Q: What surface of the target does this minibinder cover?

A: It covers a face of beta strands, and the loops beside them, on a pyridoxamine 5'-phosphate oxidase family protein from Actinomycetota. The structures and binding effects here are all computed, with no binder made or measured.

Q: Here is the target sequence: MATWRAFEEEAPELAAEVKRRFLAHETHVLATLRRDGSPRVSGSEVAFHGPDLTFGSMPDARKADDLRRDGRCAIHAHPSDGDAKIAGVAEELTDPAARAAAGAEPEGEDYAFRLELTDAVLTTVDQERQLLIVRLWRPGRGVHVTERA

And the 73-residue starting binder: MSFLEEFKEKLPDDYKFEKKGNKTIIKLGKGELEFDSDLSEAMAVYRAIAILSTFDIKIGDFDFKEFYEKFSN

The predicted pose of the binder on its target:
């Protein structure tokens, strides 16, 4: 698993485009696991603070309960041309200094998380060739590019 | 064959695509994914596959991670 900064360092062009898509809209698609193992899809804002991609949740939000039980999650940038996905494990920030570093109220009641990334995927369509162009990053494994008919 | 056509061939009885107002719903066997956006069926399915892949979810013999990695790896 890796920080957002590690992603930027290992795959600067891919990370820049993924970040651009996240910055283009306020709300994105967060996927978490329910207690019964089914997925939950909800809206989430994201922020970039220092080396980290962070996001918050209201104190009584079910997505926060999901993440405390099983931190696995994925975030898809707001719908646009193609799809930008980051996935990993949400780490809850409970220490006041860590919360402040992530842009949260140090002593606040809202949940604060940072994403420890396992992968990032950018999927675009080459209209001229009628191909999907899939760019995959995994920590320490570089960027793999696949073209699919 | 598009990924949507291939997907539908493999899960014809466990899949349903619905719209409710400006929301898009993908129903898959045990669960339901509701997107708060008006998505095309292809986009909704692709995102559903990616999400279910993240959690290593399977429906019968269909492995979402295996299917998604065919298009991302």
């Amino acid at each position: 698993m890796a920080t957002w900064r590690a992603f930027e360092e290992e795959a600067p062009e891919l990370a820049a485009e993924v970040k651009r898509r996240f910055l283009a809209h306020e709300t994105h698609v967060l996927a978490t696991l329910r207690r019964d193992g089914s997925p939950r899809v909800s809206g989430s804002e994201v922020a970039f603070h220092g080396p980290d991609l962070t996001f918050g949740s209201m104190p009584d939000a079910r997505k926060a309960d999901d993440l405390r039980r099983d931190g696995r999650c994925a975030i898809h940038a707001h719908p646009s041309d193609g799809d930008a996905k980051i996935a990993g494990v949400a780490e809850e920030l409970t220490d006041p200094a860590a919360r402040a570093a992530a842009g949260a109220e140090p002593e606040g009641e809202d949940y604060a998380f940072r994403l420890e990334l396992t992968d990032a995927v950018l999927t675009t369509v080459d209209q001229e060739r009628q191909l999907l162009i899939v760019r995959l990053w995994r920590p320490g494994r570089g960027v793999h590019v696949t073209e699919r008919a | 064959m598009s990924f949507l056509e291939e997907f539908k061939e493999k899960l014809p009885d466990d899949y349903k695509f619905e719209k409710k107002g400006n929301k898009t719903i993908i129903k898959l066997g045990k669960g339901e994914l509701e997107f708060d956006s008006d998505l095309s069926e292809a986009m909704a399915v692709y995102r559903a596959i990616a999400i279910l892949s993240t959690f290593d979810i399977k429906i019968g013999d269909f492995d979402f991670k295996e299917f998604y990695e065919k298009f991302s790896n």

Each variant is built on, and compared with, the best design so far. What happens with tyrosine in place of the binder's Phe55?

A: Predicted affinity falls sharply. Phe55, on helix 2, rests against target Ala31, Thr32, Leu33, Pro39, Arg72 and Cys73. Tyrosine adds only a hydroxyl, yet the variant has no reliable bound structure. This largely nonpolar pocket may be unable to repay the cost of stripping water from a polar group.

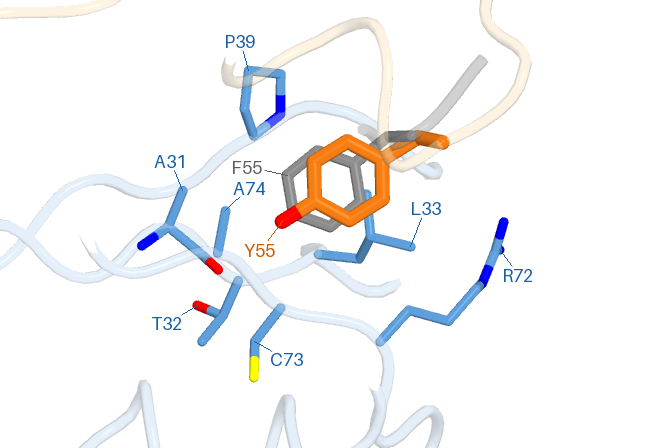
Tyrosine (orange) in place of binder Phe55 (gray), with target residues including Ala31, Leu33, Pro39 and Arg72 in blue. In every panel, a dashed line is a polar contact in that particular model; the discussion ignores those that don't recur across predictions.

Q: And phenylalanine in place of Ile57?

A: It is predicted to weaken binding. This binder loop residue grazes target Leu33, Gly37 and Pro39, while phenylalanine brushes only the latter two. The larger ring apparently finds no better fit.

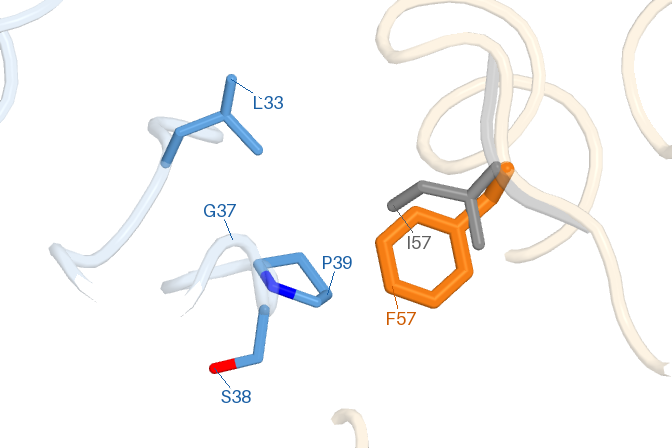
Phenylalanine in place of binder Ile57, near target Leu33, Gly37, Ser38 and Pro39.

Q: What about valine in place of Phe35?

A: That is predicted to be strongly deleterious. Phe35, on binder strand 3, lies against target Val29, and with valine the binder cannot be placed with confidence. Valine is also hydrophobic, but probably too short to bridge the gap.

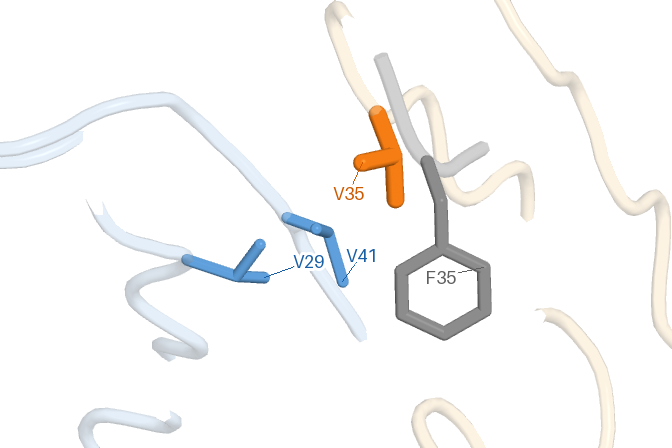
Valine in place of binder Phe35, with target Val29 and Val41.

Q: How does valine in place of Ser72 fare?

A: Predicted affinity rises greatly, making this the best design so far. At the end of binder helix 3, serine only skims target Val134, Leu136 and Thr146. Valine settles against Val134, and binder Phe71 gains a backbone hydrogen bond to target Arg148. A branched nonpolar side chain seems to suit this hydrophobic patch.

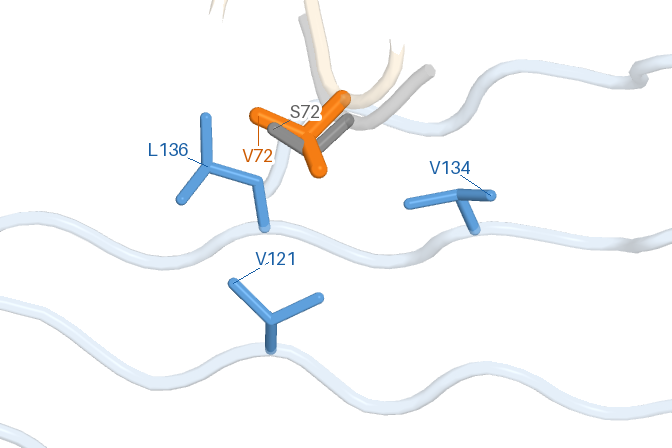
Valine in place of binder Ser72, with target Val121, Val134 and Leu136.

Q: With Val72 kept, what does glutamate in place of Phe55 do?

A: It is predicted to impair binding severely. The ring that fills the pocket around target Ala31, Leu33 and Pro39 is gone, and no dependable binding arrangement emerges. Burying a charge there is likely costly.

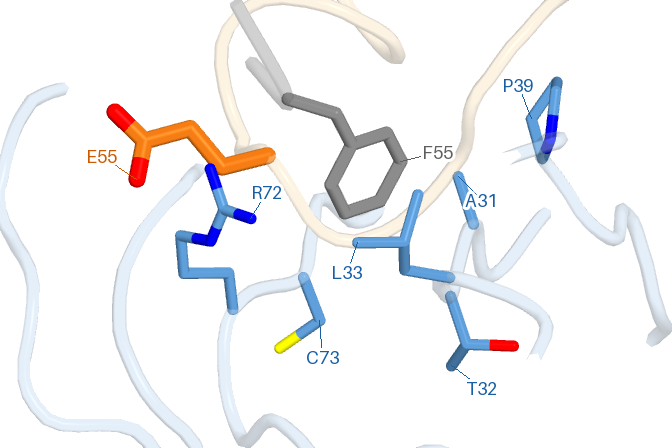
Glutamate in place of binder Phe55, overlaid on the earlier design's pose beside target Ala31, Leu33, Pro39 and Arg72.

Q: And phenylalanine in place of Leu39?

A: The variant underperforms in silico. Either side chain in this binder loop contacts target Pro79, and binder Thr54 even gains a hydrogen bond to target Lys85. The contacts do not explain the decline.

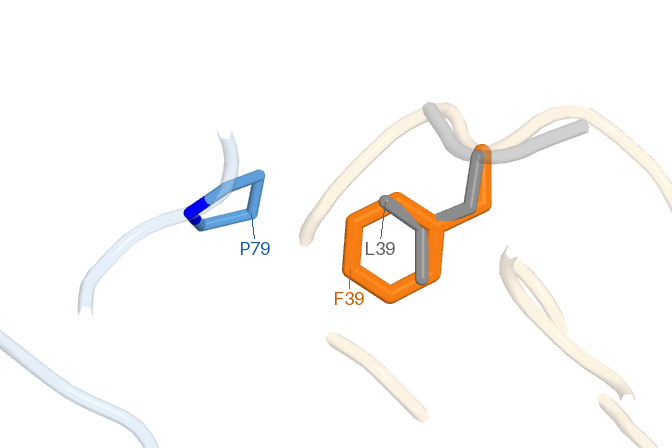
Phenylalanine in place of binder Leu39, beside target Pro79.

Q: What about asparagine in place of Phe55?

A: Predicted affinity falls steeply. Where phenylalanine nestles among target Ala31, Leu33 and Pro39, asparagine leaves the binder's placement uncertain. It is uncharged, which suggests that the pocket disfavors polar groups generally.

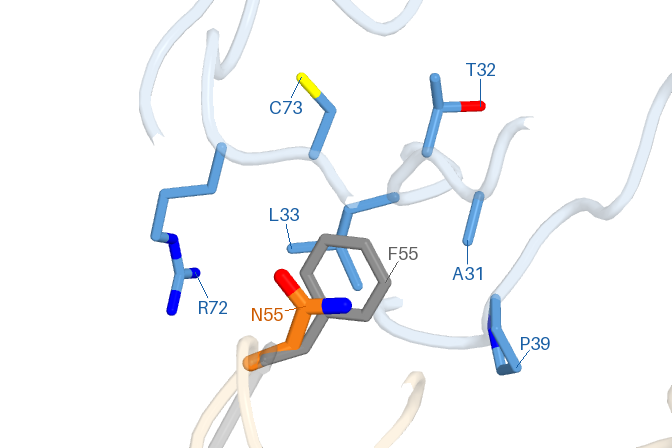
Asparagine in place of binder Phe55, overlaid on the earlier design's pose beside target Ala31, Leu33, Pro39 and Cys73.

Q: What comes of glutamate in place of Lys10 together with tyrosine in place of Arg47?

A: The pair is predicted to be neutral and is not kept. Binder position 10, on helix 1, has no stable target contact either way. On helix 2, Tyr47 preserves arginine's packing against target His76 and Pro79, but loses its salt bridge to Asp83 and its hydrogen bond to the Ala77 backbone. Among other shifts, binder Tyr46 moves its hydrogen bond from target Thr123 to Asp83, and binder Thr54 gains one to target Lys85. Gains and losses may cancel.

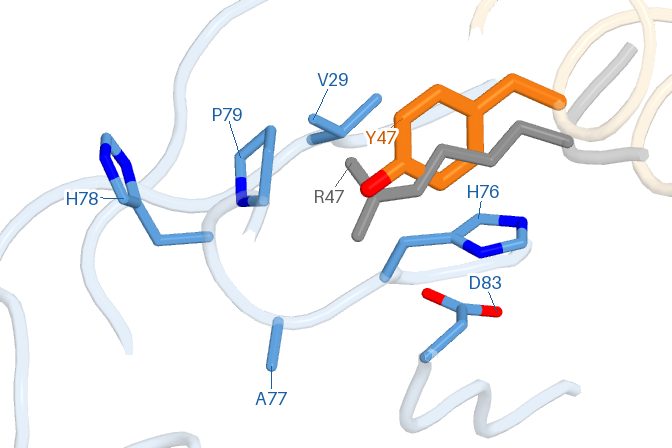
Tyrosine in place of binder Arg47, with target His76, Ala77, Pro79 and Asp83.

Q: And glutamine in place of Ser37 with serine in place of Ala50?

A: Together they are predicted to strengthen binding, and both are carried forward. In a binder loop, Gln37 lies against target His78 and Pro79, which serine hardly reaches. On helix 2, Ser50 hydrogen-bonds to target His76 and Lys85, which alanine only grazes. These gains seem to outweigh some packing lost by binder Met43, Tyr46 and Arg47, though neither edit can be credited alone.

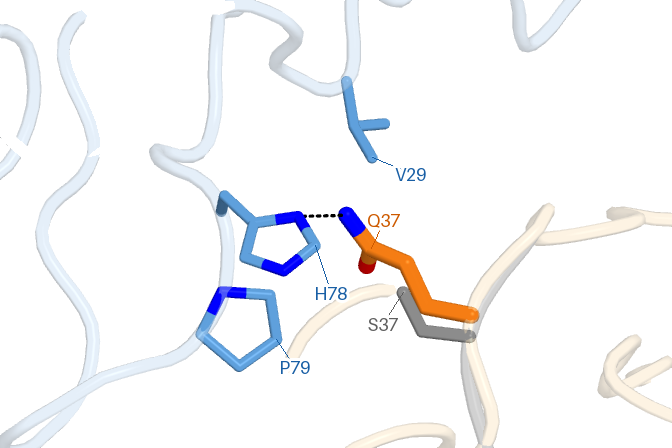
Glutamine in place of binder Ser37, with target Val29, His78 and Pro79.

Q: What does isoleucine in place of Gly31 do?

A: It is predicted to be beneficial and joins the best design so far. Glycine, on binder strand 3, makes no lasting target contact, whereas isoleucine reaches target Pro39. The added hydrophobic contact probably helps, as may isoleucine's preference for strands.

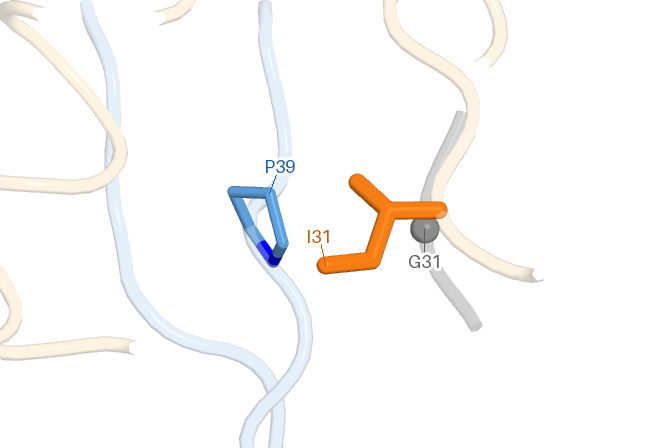
Isoleucine in place of binder Gly31, beside target Pro39.

Q: How about isoleucine in place of Ser50?

A: Predicted affinity falls, so serine stays. Isoleucine touches target His76 and Lys85, but its side chain cannot hydrogen-bond to them. Binder Tyr46 and Ile51 gain packing, while binder Tyr68, Val72 and Asn73 lose contacts with target Lys85, Val121 and His144, respectively. This polar spot appears to prefer a small hydrogen-bonding partner.

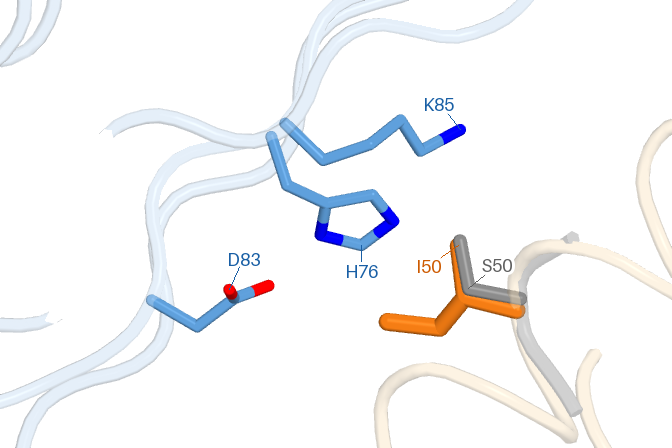
Isoleucine in place of binder Ser50, with target His76, Asp83 and Lys85.

Q: What happens with leucine in place of Phe71 and serine in place of Val72?

A: The combination is predicted to impair binding. On binder helix 3, Phe71 covers target Thr123, Leu132, Val134 and Arg148, while Val72 meets target Val121 and Val134. Their replacements make only glancing contacts, and binder Glu69 loses its salt bridge to target Arg138. Returning to Ser72 probably contributes, given the earlier single edit, but leucine's share is unknown.

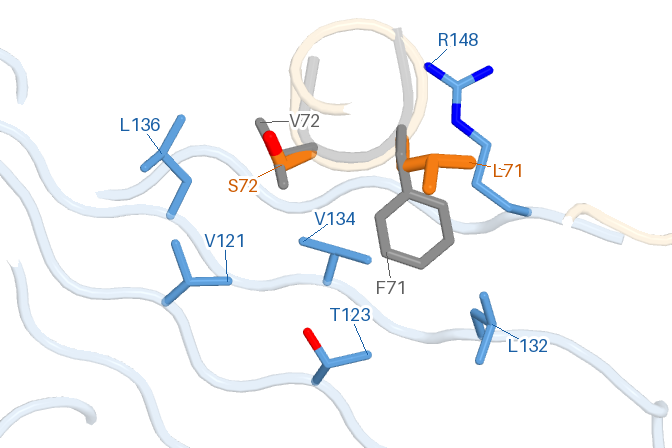
Leucine and serine in place of binder Phe71 and Val72, with target Val121, Leu132, Val134 and Arg148.

Q: And serine in place of Val72 with tyrosine in place of Asn73?

A: This variant underperforms in silico. At the binder's tail, Tyr73 keeps the backbone hydrogen bond to target His144 and adds packing against target Leu136 and Arg138. However, Ser72 gives up valine's close fit with target Val121 and Val134 and its backbone hydrogen bond to Thr146, and binder Glu69 again loses its salt bridge. The new ring apparently cannot compensate.

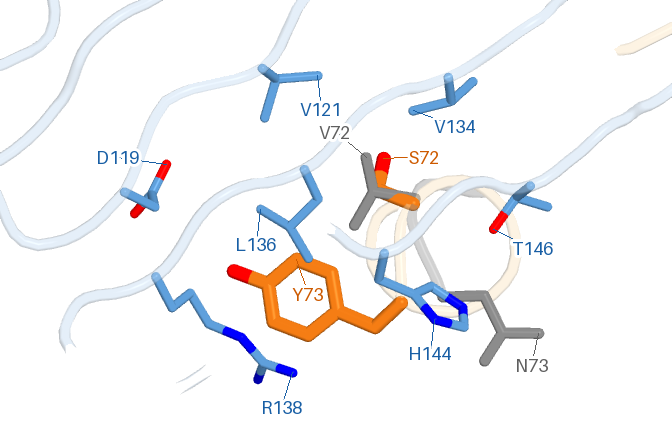
Serine and tyrosine in place of binder Val72 and Asn73, with target Val134, Leu136, Arg138 and His144.

Q: What about leucine in place of Phe55?

A: Predicted affinity is essentially unchanged, and Phe55 is retained. Leucine contacts the same target pocket residues except Cys73, with a mix of gains and losses elsewhere. Set beside tyrosine, glutamate and asparagine, this suggests that nonpolar bulk matters more here than aromaticity.

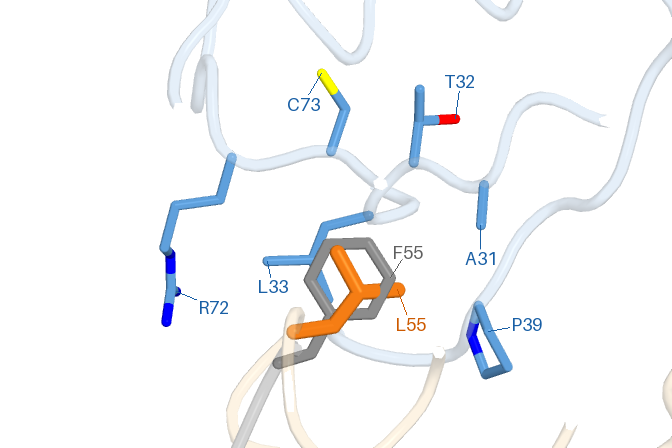
Leucine in place of binder Phe55, with target Ala31, Leu33, Pro39 and Cys73.

Q: How does alanine in place of Thr54 fare?

A: It is predicted to be neutral and is not adopted. Threonine, on binder helix 2, sits against target Cys73 and Ala74, while alanine just brushes target Arg72 and Ala74. Binder Ser50 loses its hydrogen bond to target Lys85, but binder Ile51 and Phe55 gain contacts with target His76 and Arg72, respectively. Threonine's own packing seems dispensable.

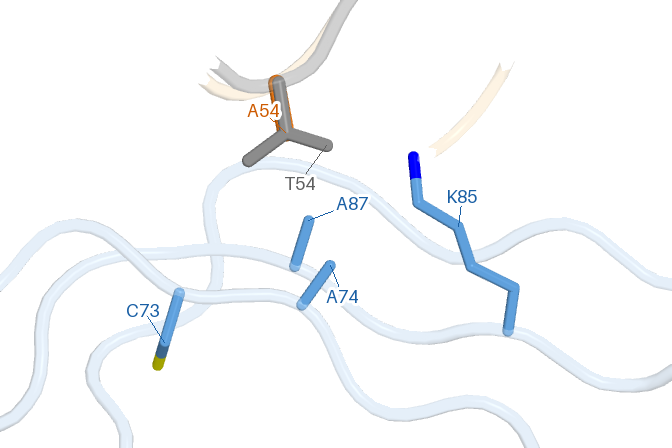
Alanine in place of binder Thr54, with target Cys73, Ala74, Lys85 and Ala87.

Q: And histidine in place of Phe55 with glutamine in place of Phe71?

A: They are predicted to weaken binding greatly. His55 hydrogen-bonds to the backbone of target Arg72 but loses packing against Pro39, Arg72 and Cys73. Gln71 hydrogen-bonds to target Arg148 but gives up the ring's packing there and on Thr123, Leu132 and Val134. Hydrogen bonds look like poor substitutes for this hydrophobic contact, although the two edits' effects cannot be separated.

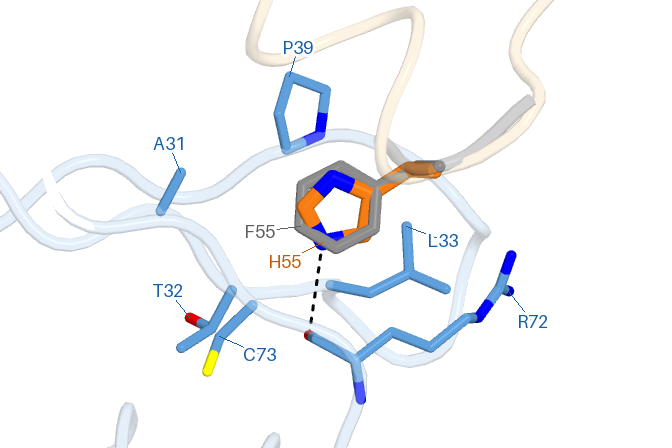
Histidine in place of binder Phe55, with target Ala31, Leu33, Pro39 and Arg72.

Q: Which design is best overall?

A: The one with isoleucine in place of Gly31, glutamine in place of Ser37, serine in place of Ala50 and valine in place of Ser72. It far outperforms the start in silico, and its interface is confidently predicted.

Its sequence is: MSFLEEFKEKLPDDYKFEKKGNKTIIKLGKIELEFDQDLSEAMAVYRAISILSTFDIKIGDFDFKEFYEKFVN

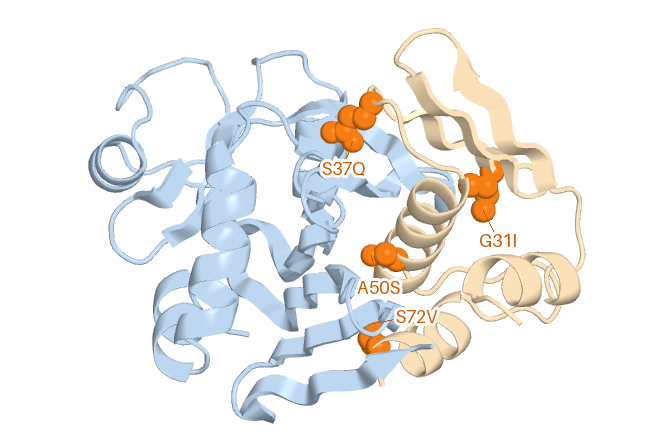
The final complex, with the target pale blue, the binder pale orange and side chains that differ from the start as orange spheres.

Q: So what does this target want from a binder?

A: The predictions favor hydrophobic side chains on either side of a polar center. On one side, binder position 55 takes phenylalanine or leucine in the pocket around target Ala31, Leu33 and Pro39. Binder Ile31 adds contact with that proline, and binder Phe35 covers target Val29 and Val41. On the other side, binder Phe71 and Val72 cover the strands around target Val134.

In the center, they favor a small polar serine at binder position 50, facing target His76 and Lys85, together with binder Gln37 reaching target His78 and Pro79. Binder positions 47 and 54 appear more tolerant, though the evidence for 47 comes from a paired edit.

They disfavor polar or charged groups at binder position 55, a short valine at 35, serine at 72 and nonpolar bulk at 50. Extra size is not enough either: phenylalanine at binder loop position 39 or 57 lowers predicted affinity.